# Editing a nanobody against a bacterial YdhG-like protein

The target was a bacterial YdhG-like domain-containing protein.

Target sequence: MKEETIETYIQKFPENIQEILKRVREIILSCNTELEETIKYGIPTFILHGNLVHFAAYKKHLGFYPDPSGVEAFKDKLEGYTISKGGIQFLYTESIPYDLIAEITLFRVKENIEKAQKKSV

Starting nanobody, numbered sequentially along the chain: QVQLVESGGGLVQPGGSLRLSCAASGFTVSTYNMGWFRQDPGKEREFVAALLWYSGETAYADSVKGRFTISRDNAKNTLYLQMNNPKPEDTAVYYCARIKYLSTKSGWSKVDYWGQGTQVTVSS

In silico complex, binder last:
């Protein structure tokens, strides 16, 4: 199996979905200067002192996976979306809430940095 | 149509200061990652500074840290590079950039729009 990148992952989808995925990638990377990107579990994954957030494209929705703490911290703003313990679904037929994705990512950035600082004490 | 126009370059003496400006049109500076790169003749462009739009974080090349400051003025849609205490090795053409992707830990960047560049010469 060839090693996949976020670029090759995105290229597998129709152009309208690619534009959404490219924008999500750009927004996540704009949340912290030290983020790394990779593929884990077959999906785009972002790293800052461990796993930070993931996203995946499905037939009708974008899956965004900020870990259970990210979902719980934003439960009030997630009313109306389909959520699971560690993930959120955004339908392509609705406006993708890019600002909310950024807010949740910034929360996870702060959380991972704080956890890493506690380990080094 | 995206345009980035640098200005403010020129000759500066060591220990002086110079402020570069980058006027942006065709997009809102505060909604994109922005940065400065520089280039000596015959070399690849090197990263100087970035300002991430969501986090507000700044990043600097080690060679300029503590001396250069990146900032923006949203009302003027303009990016700045304040160059304090420049050294002869800072002599280069400086480019404003709209940054698509940046990872300073991985030493990797992708720029989607460049300015035309402005020459900065630090006399010895």
């Amino acid at each position: 199996m060839k090693e996949e990148t976020i670029e090759t992952y995105i290229q597998k989808f129709p152009e309208n979905i690619q534009e959404i995925l490219k924008r999500v990638r750009e927004i996540i990377l704009s949340c912290n200067t030290e983020l790394e990107e990779t593929i884990k579990y077959g999906i785009p994954t972002f790293i800052l002192h461990g796993n930070l957030v993931h996203f995946a494209a499905y037939k009708k929705h974008l899956g965004f996976y900020p870990d259970p703490s990210g979902v719980e911290a934003f439960k009030d703003k997630l009313e109306g979306y389909t959520i699971s313990k560690g993930g959120i679904q955004f339908l392509y037929t609705e406006s993708i809430p890019y600002d909310l994705i950024a807010e949740i990512t910034l929360f996870r950035v702060k959380e991972n940095i704080e956890k890493a600082q506690k380990k080094s004490v | 149509q995206v345009q980035l126009v640098e200005s403010g370059g020129g000759l500066v003496q060591p220990g002086g200061s110079l402020r570069l400006s980058c006027a942006a049109s065709g997009f809102t500076v505060s909604t994109y990652n922005m940065g400065w790169f520089r280039q000596d003749p015959g070399k690849e462009r090197e990263f100087v500074a970035a300002l991430l739009w969501y986090s507000g974080e700044t990043a600097y090349a080690d060679s300029v840290k503590g001396r250069f400051t990146i900032s923006r003025d949203n009302a003027k849609n303009t990016l700045y590079l304040q160059m304090n205490n420049p050294k002869p090795e800072d002599t280069a053409v400086y480019y404003c950039a709209r940054i698509k992707y940046l990872s300073t830990k991985s030493g990797w960047s992708k720029v989607d729009y460049w300015g035309q560049g402005t020459q900065v010469t630090v006399s010895s």

None of these binders was made or tested, and all structures and binding effects are computed predictions.

## 1. L52W

The L52W mutant was expected to be a much weaker binder than the starting design. Leu52, in the binder's CDR2, had rested against target Ser30, Asn32 and Thr33, where a helix gives way to a loop. With tryptophan there, the nanobody could not be placed reliably on the target. The large, rigid indole may not have fitted a space suited to leucine, and the parent stayed unchanged.

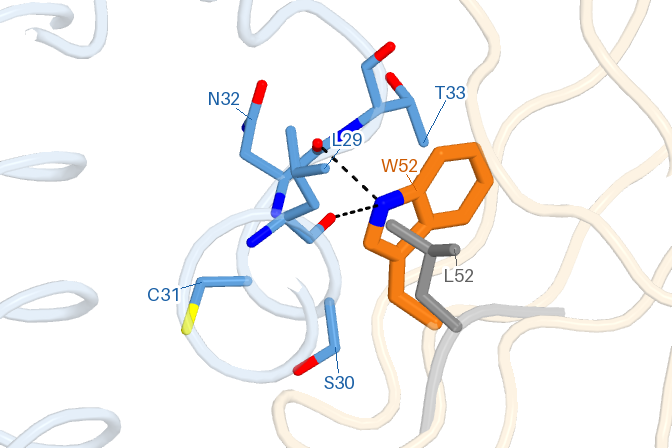
L52W beside target Ser30, Asn32 and Thr33, with the old side chain in gray, the new one in orange and target residues in blue. Only one of the repeated predictions is pictured each time, with dashes for its possible hydrogen bonds; the description keeps to bonds found in a majority of the models.

## 2. W53F

With W53F, the modelled interface improved. Trp53 in CDR2 had formed a hydrogen bond with the target's helical Ser30, whereas phenylalanine, whose ring has no donor, simply packed against that serine. The bond was evidently dispensable, and the smaller ring may have sat more comfortably on the helix. This mutant became the parent.

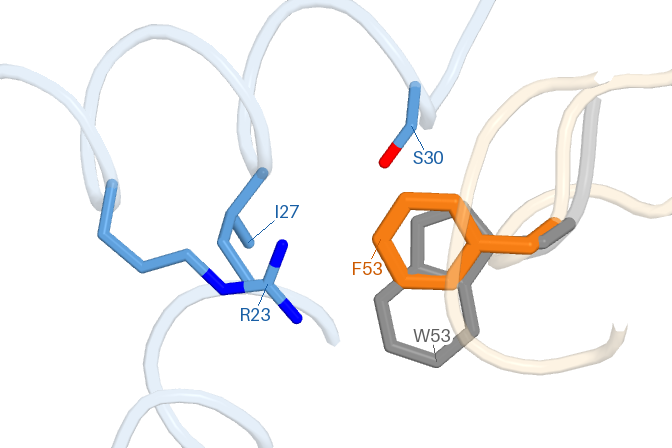
W53F near target Arg23, Ile27 and Ser30.

## 3. Y101D

Y101D was predicted to be very harmful. Tyr101 in CDR3 had lain across Arg25, Glu26 and Leu29 of the target helix, and the aspartate mutant had no dependable binding pose. An aromatic ring can cover both a leucine and the aliphatic stems of charged residues. Aspartate probably lost that coverage while bringing a negative charge near target Glu26. The edit was dropped.

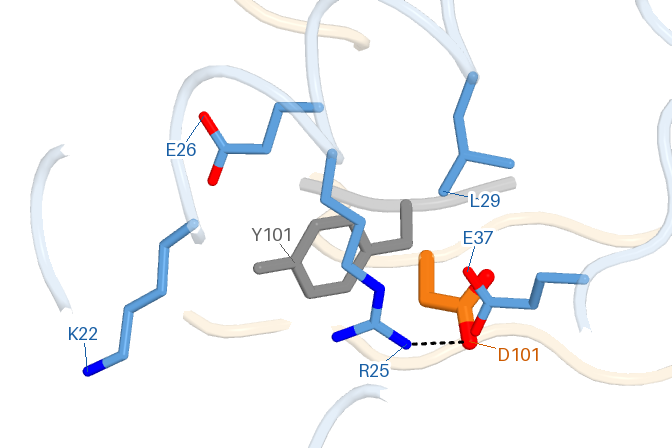
Y101D near target Arg25, Glu26 and Leu29.

## 4. T31R, Y54F and K100R

The mutant combining T31R, Y54F and K100R was predicted to bind more tightly than the parent. In CDR1, Thr31 had only grazed target Arg23. Arg31 made a backbone hydrogen bond with that residue and a salt bridge to target Asp99, though it also brought its positive charge close to Arg23.

In CDR2, Tyr54 had hydrogen-bonded to Asp99 and packed on target Ile27, Ser30 and Ala102. Phe54, lacking the hydroxyl, gave up Asp99 and Ile27 and lay against Ser30, Ala102, Glu103 and Leu106, while the binder's Phe53 picked up Ile27. In CDR3, Arg100 preserved the lysine's packing and salt bridge with target Glu26, although binder Asp112 now sat near that like-charged glutamate.

Asp99 had thus exchanged a neutral partner for a charged one, and the phenylalanines shared a largely nonpolar patch. Either could have helped, but the edits were not tried separately. All three were carried forward.

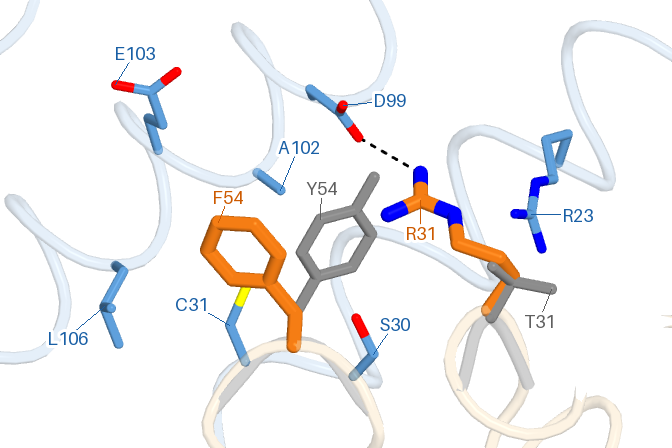
Y54F and T31R with target Arg23, Ser30, Asp99, Ala102, Glu103 and Leu106.

## 5. N33H and E57Q

Under N33H and E57Q, the modelled interface deteriorated sharply, leaving no trustworthy pose. The binder's Asn33 in CDR1 had touched target Ser30. Its Glu57 in CDR2 had packed along the target loop, hydrogen-bonding to Asn32 and the backbone of Thr33. Histidine is bulkier than asparagine, and glutamine replaces an acceptor oxygen with a donor group, so either might have upset the fit. Neither was kept.

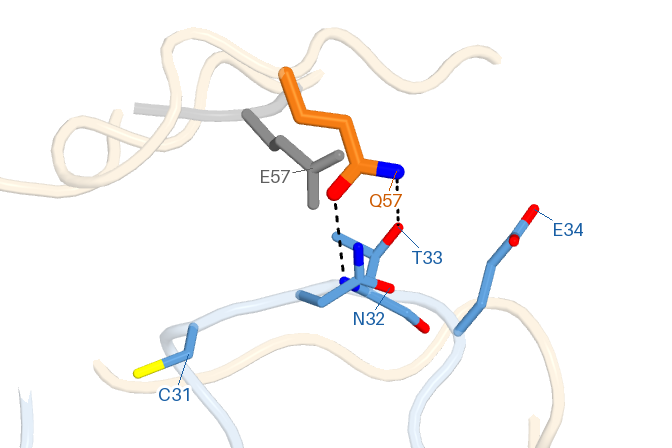
E57Q beside target Asn32 and Thr33.

## 6. N33F, E57D and S103G

Together, N33F, E57D and S103G were expected to give a far weaker binder, and no convincing complex emerged. Phenylalanine put a large ring where binder Asn33 had met target Ser30. Aspartate kept the charge of Glu57 but may have been too short to reach the target loop. Glycine removed the side chain of CDR3 Ser103, which had hydrogen-bonded to the backbone of target Leu35. With the blame unresolved, the parent was retained.

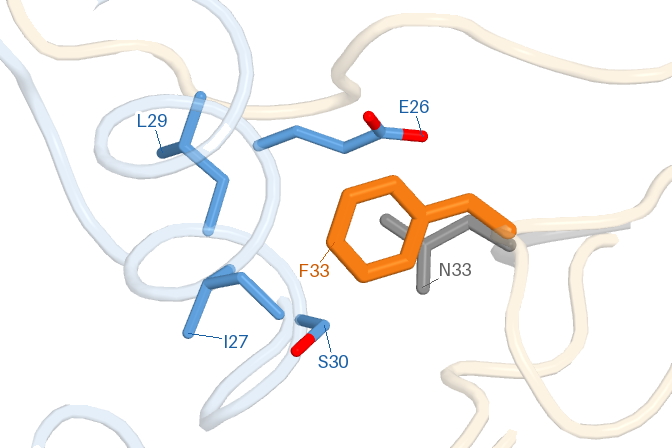
N33F near target Glu26, Leu29 and Ser30, with the mutant laid onto the parent's pose.

## 7. L52I and Y101N

The pair L52I and Y101N was predicted to bind much more weakly, and its position on the target was uncertain. Isoleucine matches leucine in size but branches nearer the backbone, which could have spoiled the fit against target Ser30, Asn32 and Thr33. Asparagine, like aspartate earlier, could hardly replace the ring of binder Tyr101 over target Arg25, Glu26 and Leu29. Both edits were discarded.

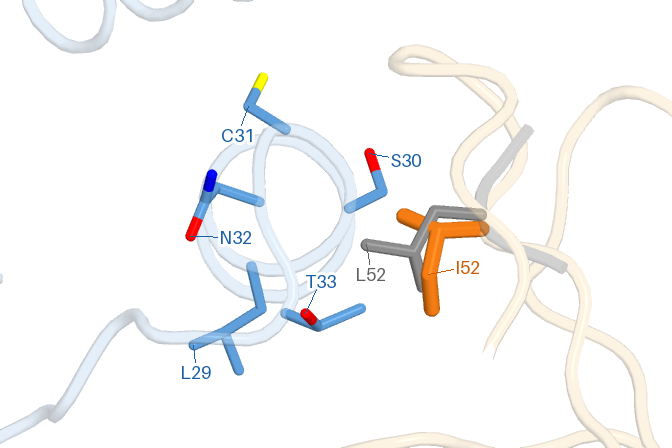
L52I beside target Ser30, Asn32 and Thr33.

## 8. Y101K, S106R and K110R

The CDR3 edits Y101K, S106R and K110R were predicted to be very harmful as a set. Lys101 still touched target Leu29 and formed a salt bridge with Glu37 on a target strand, but lost the tyrosine's packing on Arg25 and Glu26. Ser106 had brushed target Glu36, while Arg106 found no lasting contact. Arg110 only skimmed target Glu7, with which Lys110 had formed a salt bridge.

The changes spread. Binder Arg100 gained a salt bridge to Glu7, but lost its packing on Glu26 and approached the positively charged Arg25. Binder Arg31 lost its bridge to Asp99, and Ser103 its bond to Leu35. The new charge pairs apparently could not repay these losses, and the mutant was set aside.

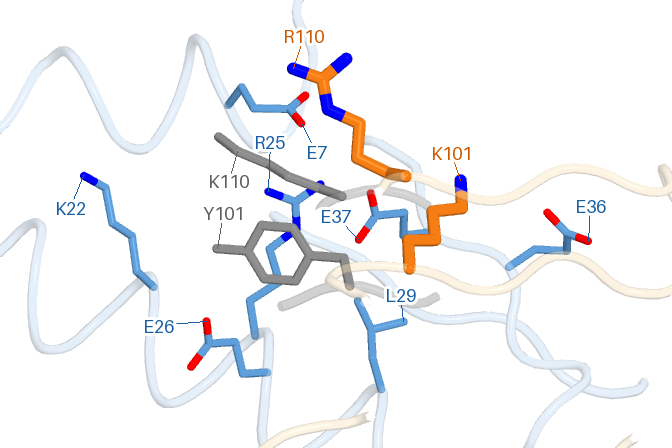
Y101K and K110R with target Glu7, Arg25, Glu26, Leu29 and Glu37.

## 9. L52M, E57N and S106N

With L52M, E57N and S106N, the modelled interface deteriorated severely, and no pose could be trusted. Flexible methionine replaced the branched leucine against target Ser30, Asn32 and Thr33, and a shorter, neutral asparagine replaced the glutamate bonded to the same loop. Binder Ser106 had barely met target Glu36, making the two CDR2 edits the likelier causes, though this was not isolated. The parent stood.

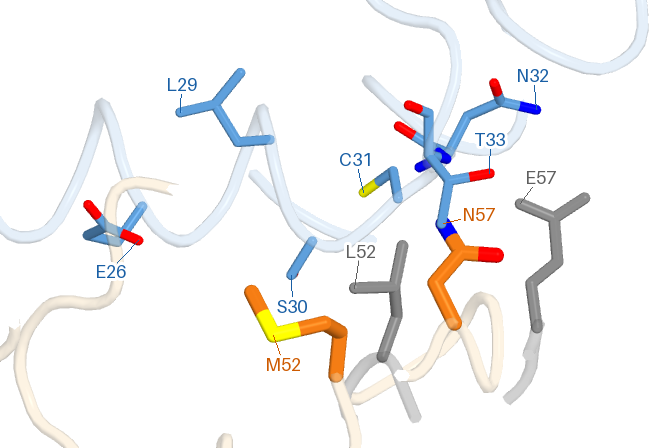
L52M and E57N near target Ser30, Asn32 and Thr33.

## 10. R31T, F53Y and W108H

The mutant carrying R31T, F53Y and W108H was expected to be a much weaker binder and could not be docked with confidence. Threonine could not supply the salt bridge from binder Arg31 to target Asp99. Tyrosine added a hydroxyl to the ring that had packed on target Ile27 and Ser30, and histidine offered less surface than CDR3 Trp108 had laid against target Glu37. Any of these could have contributed, and none was adopted.

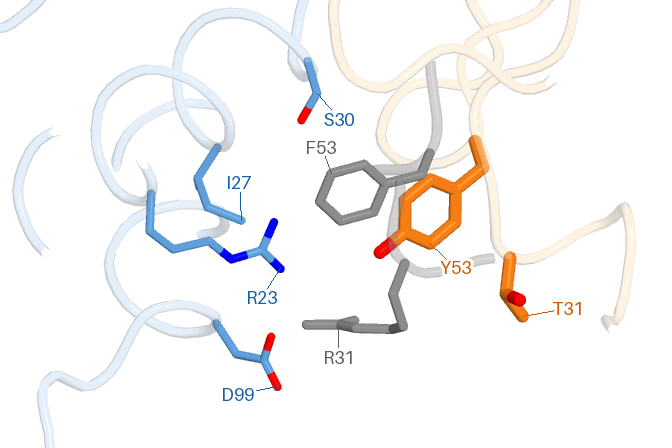
F53Y and R31T with target Arg23, Ile27, Ser30 and Asp99.

## 11. T58V

T58V was predicted to be very harmful. Thr58 in CDR2 had made only glancing contact with target Thr33, yet swapping its hydroxyl for a methyl group left no reliable pose. The contacts did not explain so large an effect. Threonine was retained.

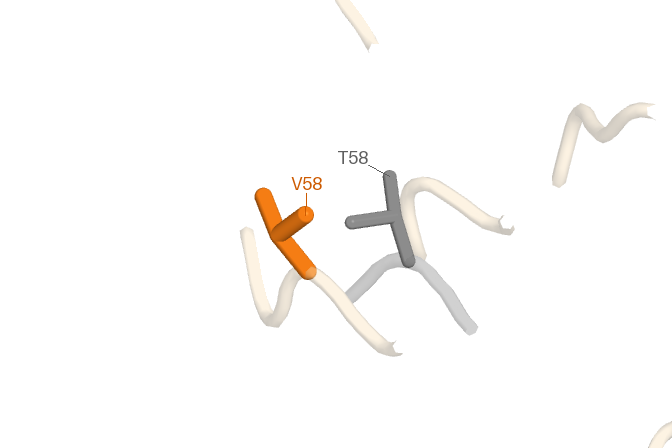
T58V, with no target residue close enough to be drawn.

## 12. F53M

The F53M mutant was predicted to bind far more weakly. The binder's Phe53 had packed on target Ile27 and Ser30, and methionine yielded no credible complex. Since both side chains are nonpolar, the flat, rigid shape of the ring probably mattered as well. Phenylalanine stayed.

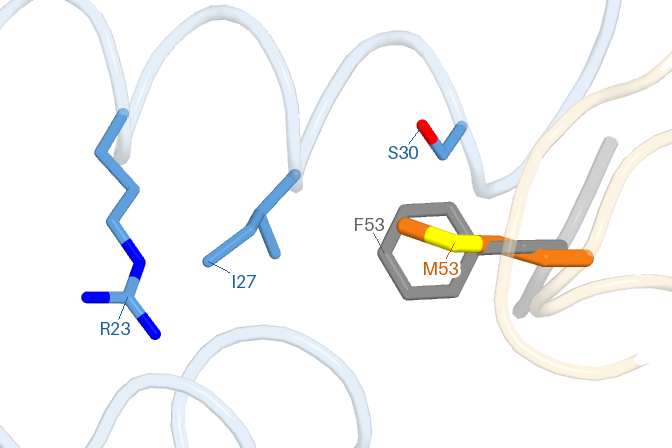
F53M near target Arg23, Ile27 and Ser30.

## 13. Y32H, S55R and T104S

Combining Y32H, S55R and T104S made the modelled interface deteriorate greatly, with no well-defined pose. Tyr32 in CDR1 had packed on target Glu26. Ser55 in CDR2 had touched target Cys31 and hydrogen-bonded to the backbone of Ser30, while Thr104 in CDR3 had bonded to the backbone of target Thr33. Such bonds require close approach, which a bulky arginine at 55 might have prevented, but the smaller histidine and serine could also have loosened the fit. All three were rejected.

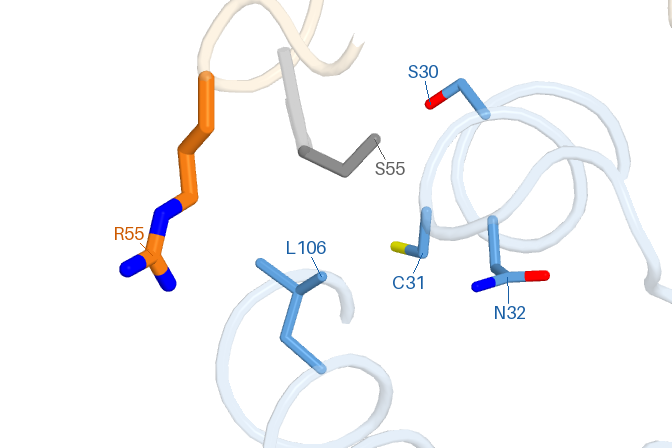
S55R near target Ser30, Cys31, Asn32 and Leu106.

## 14. F53Y, F54L and S103P

A much weaker binder was expected from F53Y, F54L and S103P. Tyr53 kept contact with target Ser30 but lost Ile27. Leu54 reached Ile27 and held on to Ser30 and Ala102, yet no longer covered target Glu103 and Leu106. Pro103, which has neither a hydroxyl nor a backbone NH, lost the serine's bond to target Leu35.

The whole pose shifted, taking binder Arg31 away from Asp99 and binder Asn33 away from Ser30. These linked losses could not be assigned to one edit, and the parent was kept.

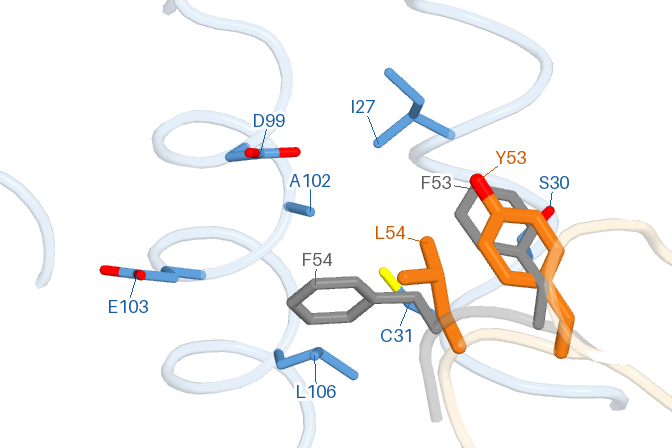
F54L and F53Y with target Ile27, Ser30, Ala102, Glu103 and Leu106.

## 15. L102F and K110R

The mutant with L102F and K110R was predicted to bind more tightly. In CDR3, Leu102 had scarcely touched target Leu29, whereas Phe102 packed on Thr33 in the target loop. Arg110 maintained the lysine's salt bridge to target Glu7, unlike in mutant 8. The added packing was a plausible source of the gain, although neither edit was tried alone. Both were kept.

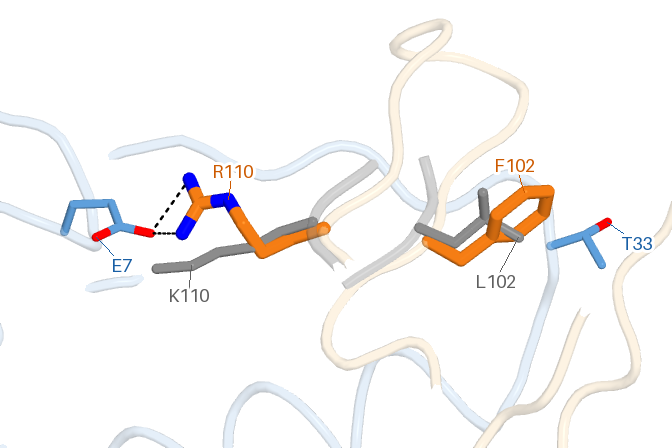
L102F and K110R with target Glu7 and Thr33.

## The resulting design

Mutant 15 was the best overall, carrying T31R, W53F, Y54F, K100R, L102F and K110R. It had a confidently modelled interface and was expected to be a much stronger binder than the starting nanobody.

Final sequence: QVQLVESGGGLVQPGGSLRLSCAASGFTVSRYNMGWFRQDPGKEREFVAALLFFSGETAYADSVKGRFTISRDNAKNTLYLQMNNPKPEDTAVYYCARIRYFSTKSGWSRVDYWGQGTQVTVSS

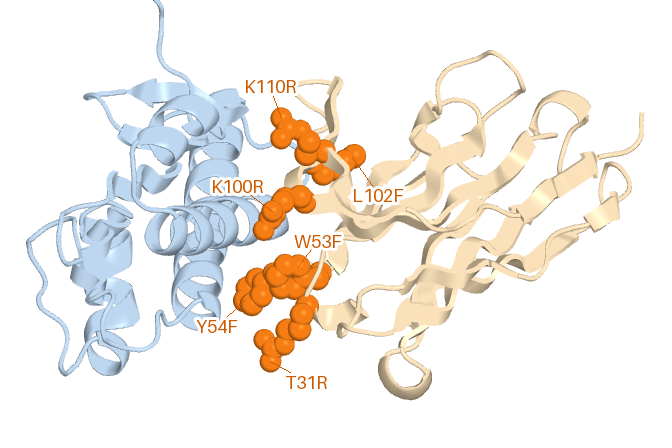
The final complex, with the target in pale blue, the binder in pale orange and the side chains that differ from the start as orange spheres.

## What this target wants from a binder

The predictions favored aromatic rings against the target's helices: binder Phe53 on Ile27 and Ser30, Phe54 reaching Ala102, Glu103 and Leu106, and Tyr101 across Arg25, Glu26 and Leu29. Along the target's Ser30 to Leu35 stretch, they favored close packing by binder Asn33, Leu52 and Phe102, with hydrogen bonds to the target backbone from Ser55, Glu57, Ser103 and Thr104. Around this core, the best model paired binder arginines 31, 100 and 110 with target Asp99, Glu26 and Glu7, respectively, although those edits succeeded only in combinations.

The clearest things to avoid, each predicted to be very harmful alone, were tryptophan at binder position 52, methionine at 53, aspartate at 101 and valine at 58. Every mutant that replaced Leu52, Glu57 or Tyr101 fared badly, often with other edits present. The predictions therefore favored preserving those side chains and the backbone hydrogen bonds, and seeking new contacts from positions that had only grazed the target.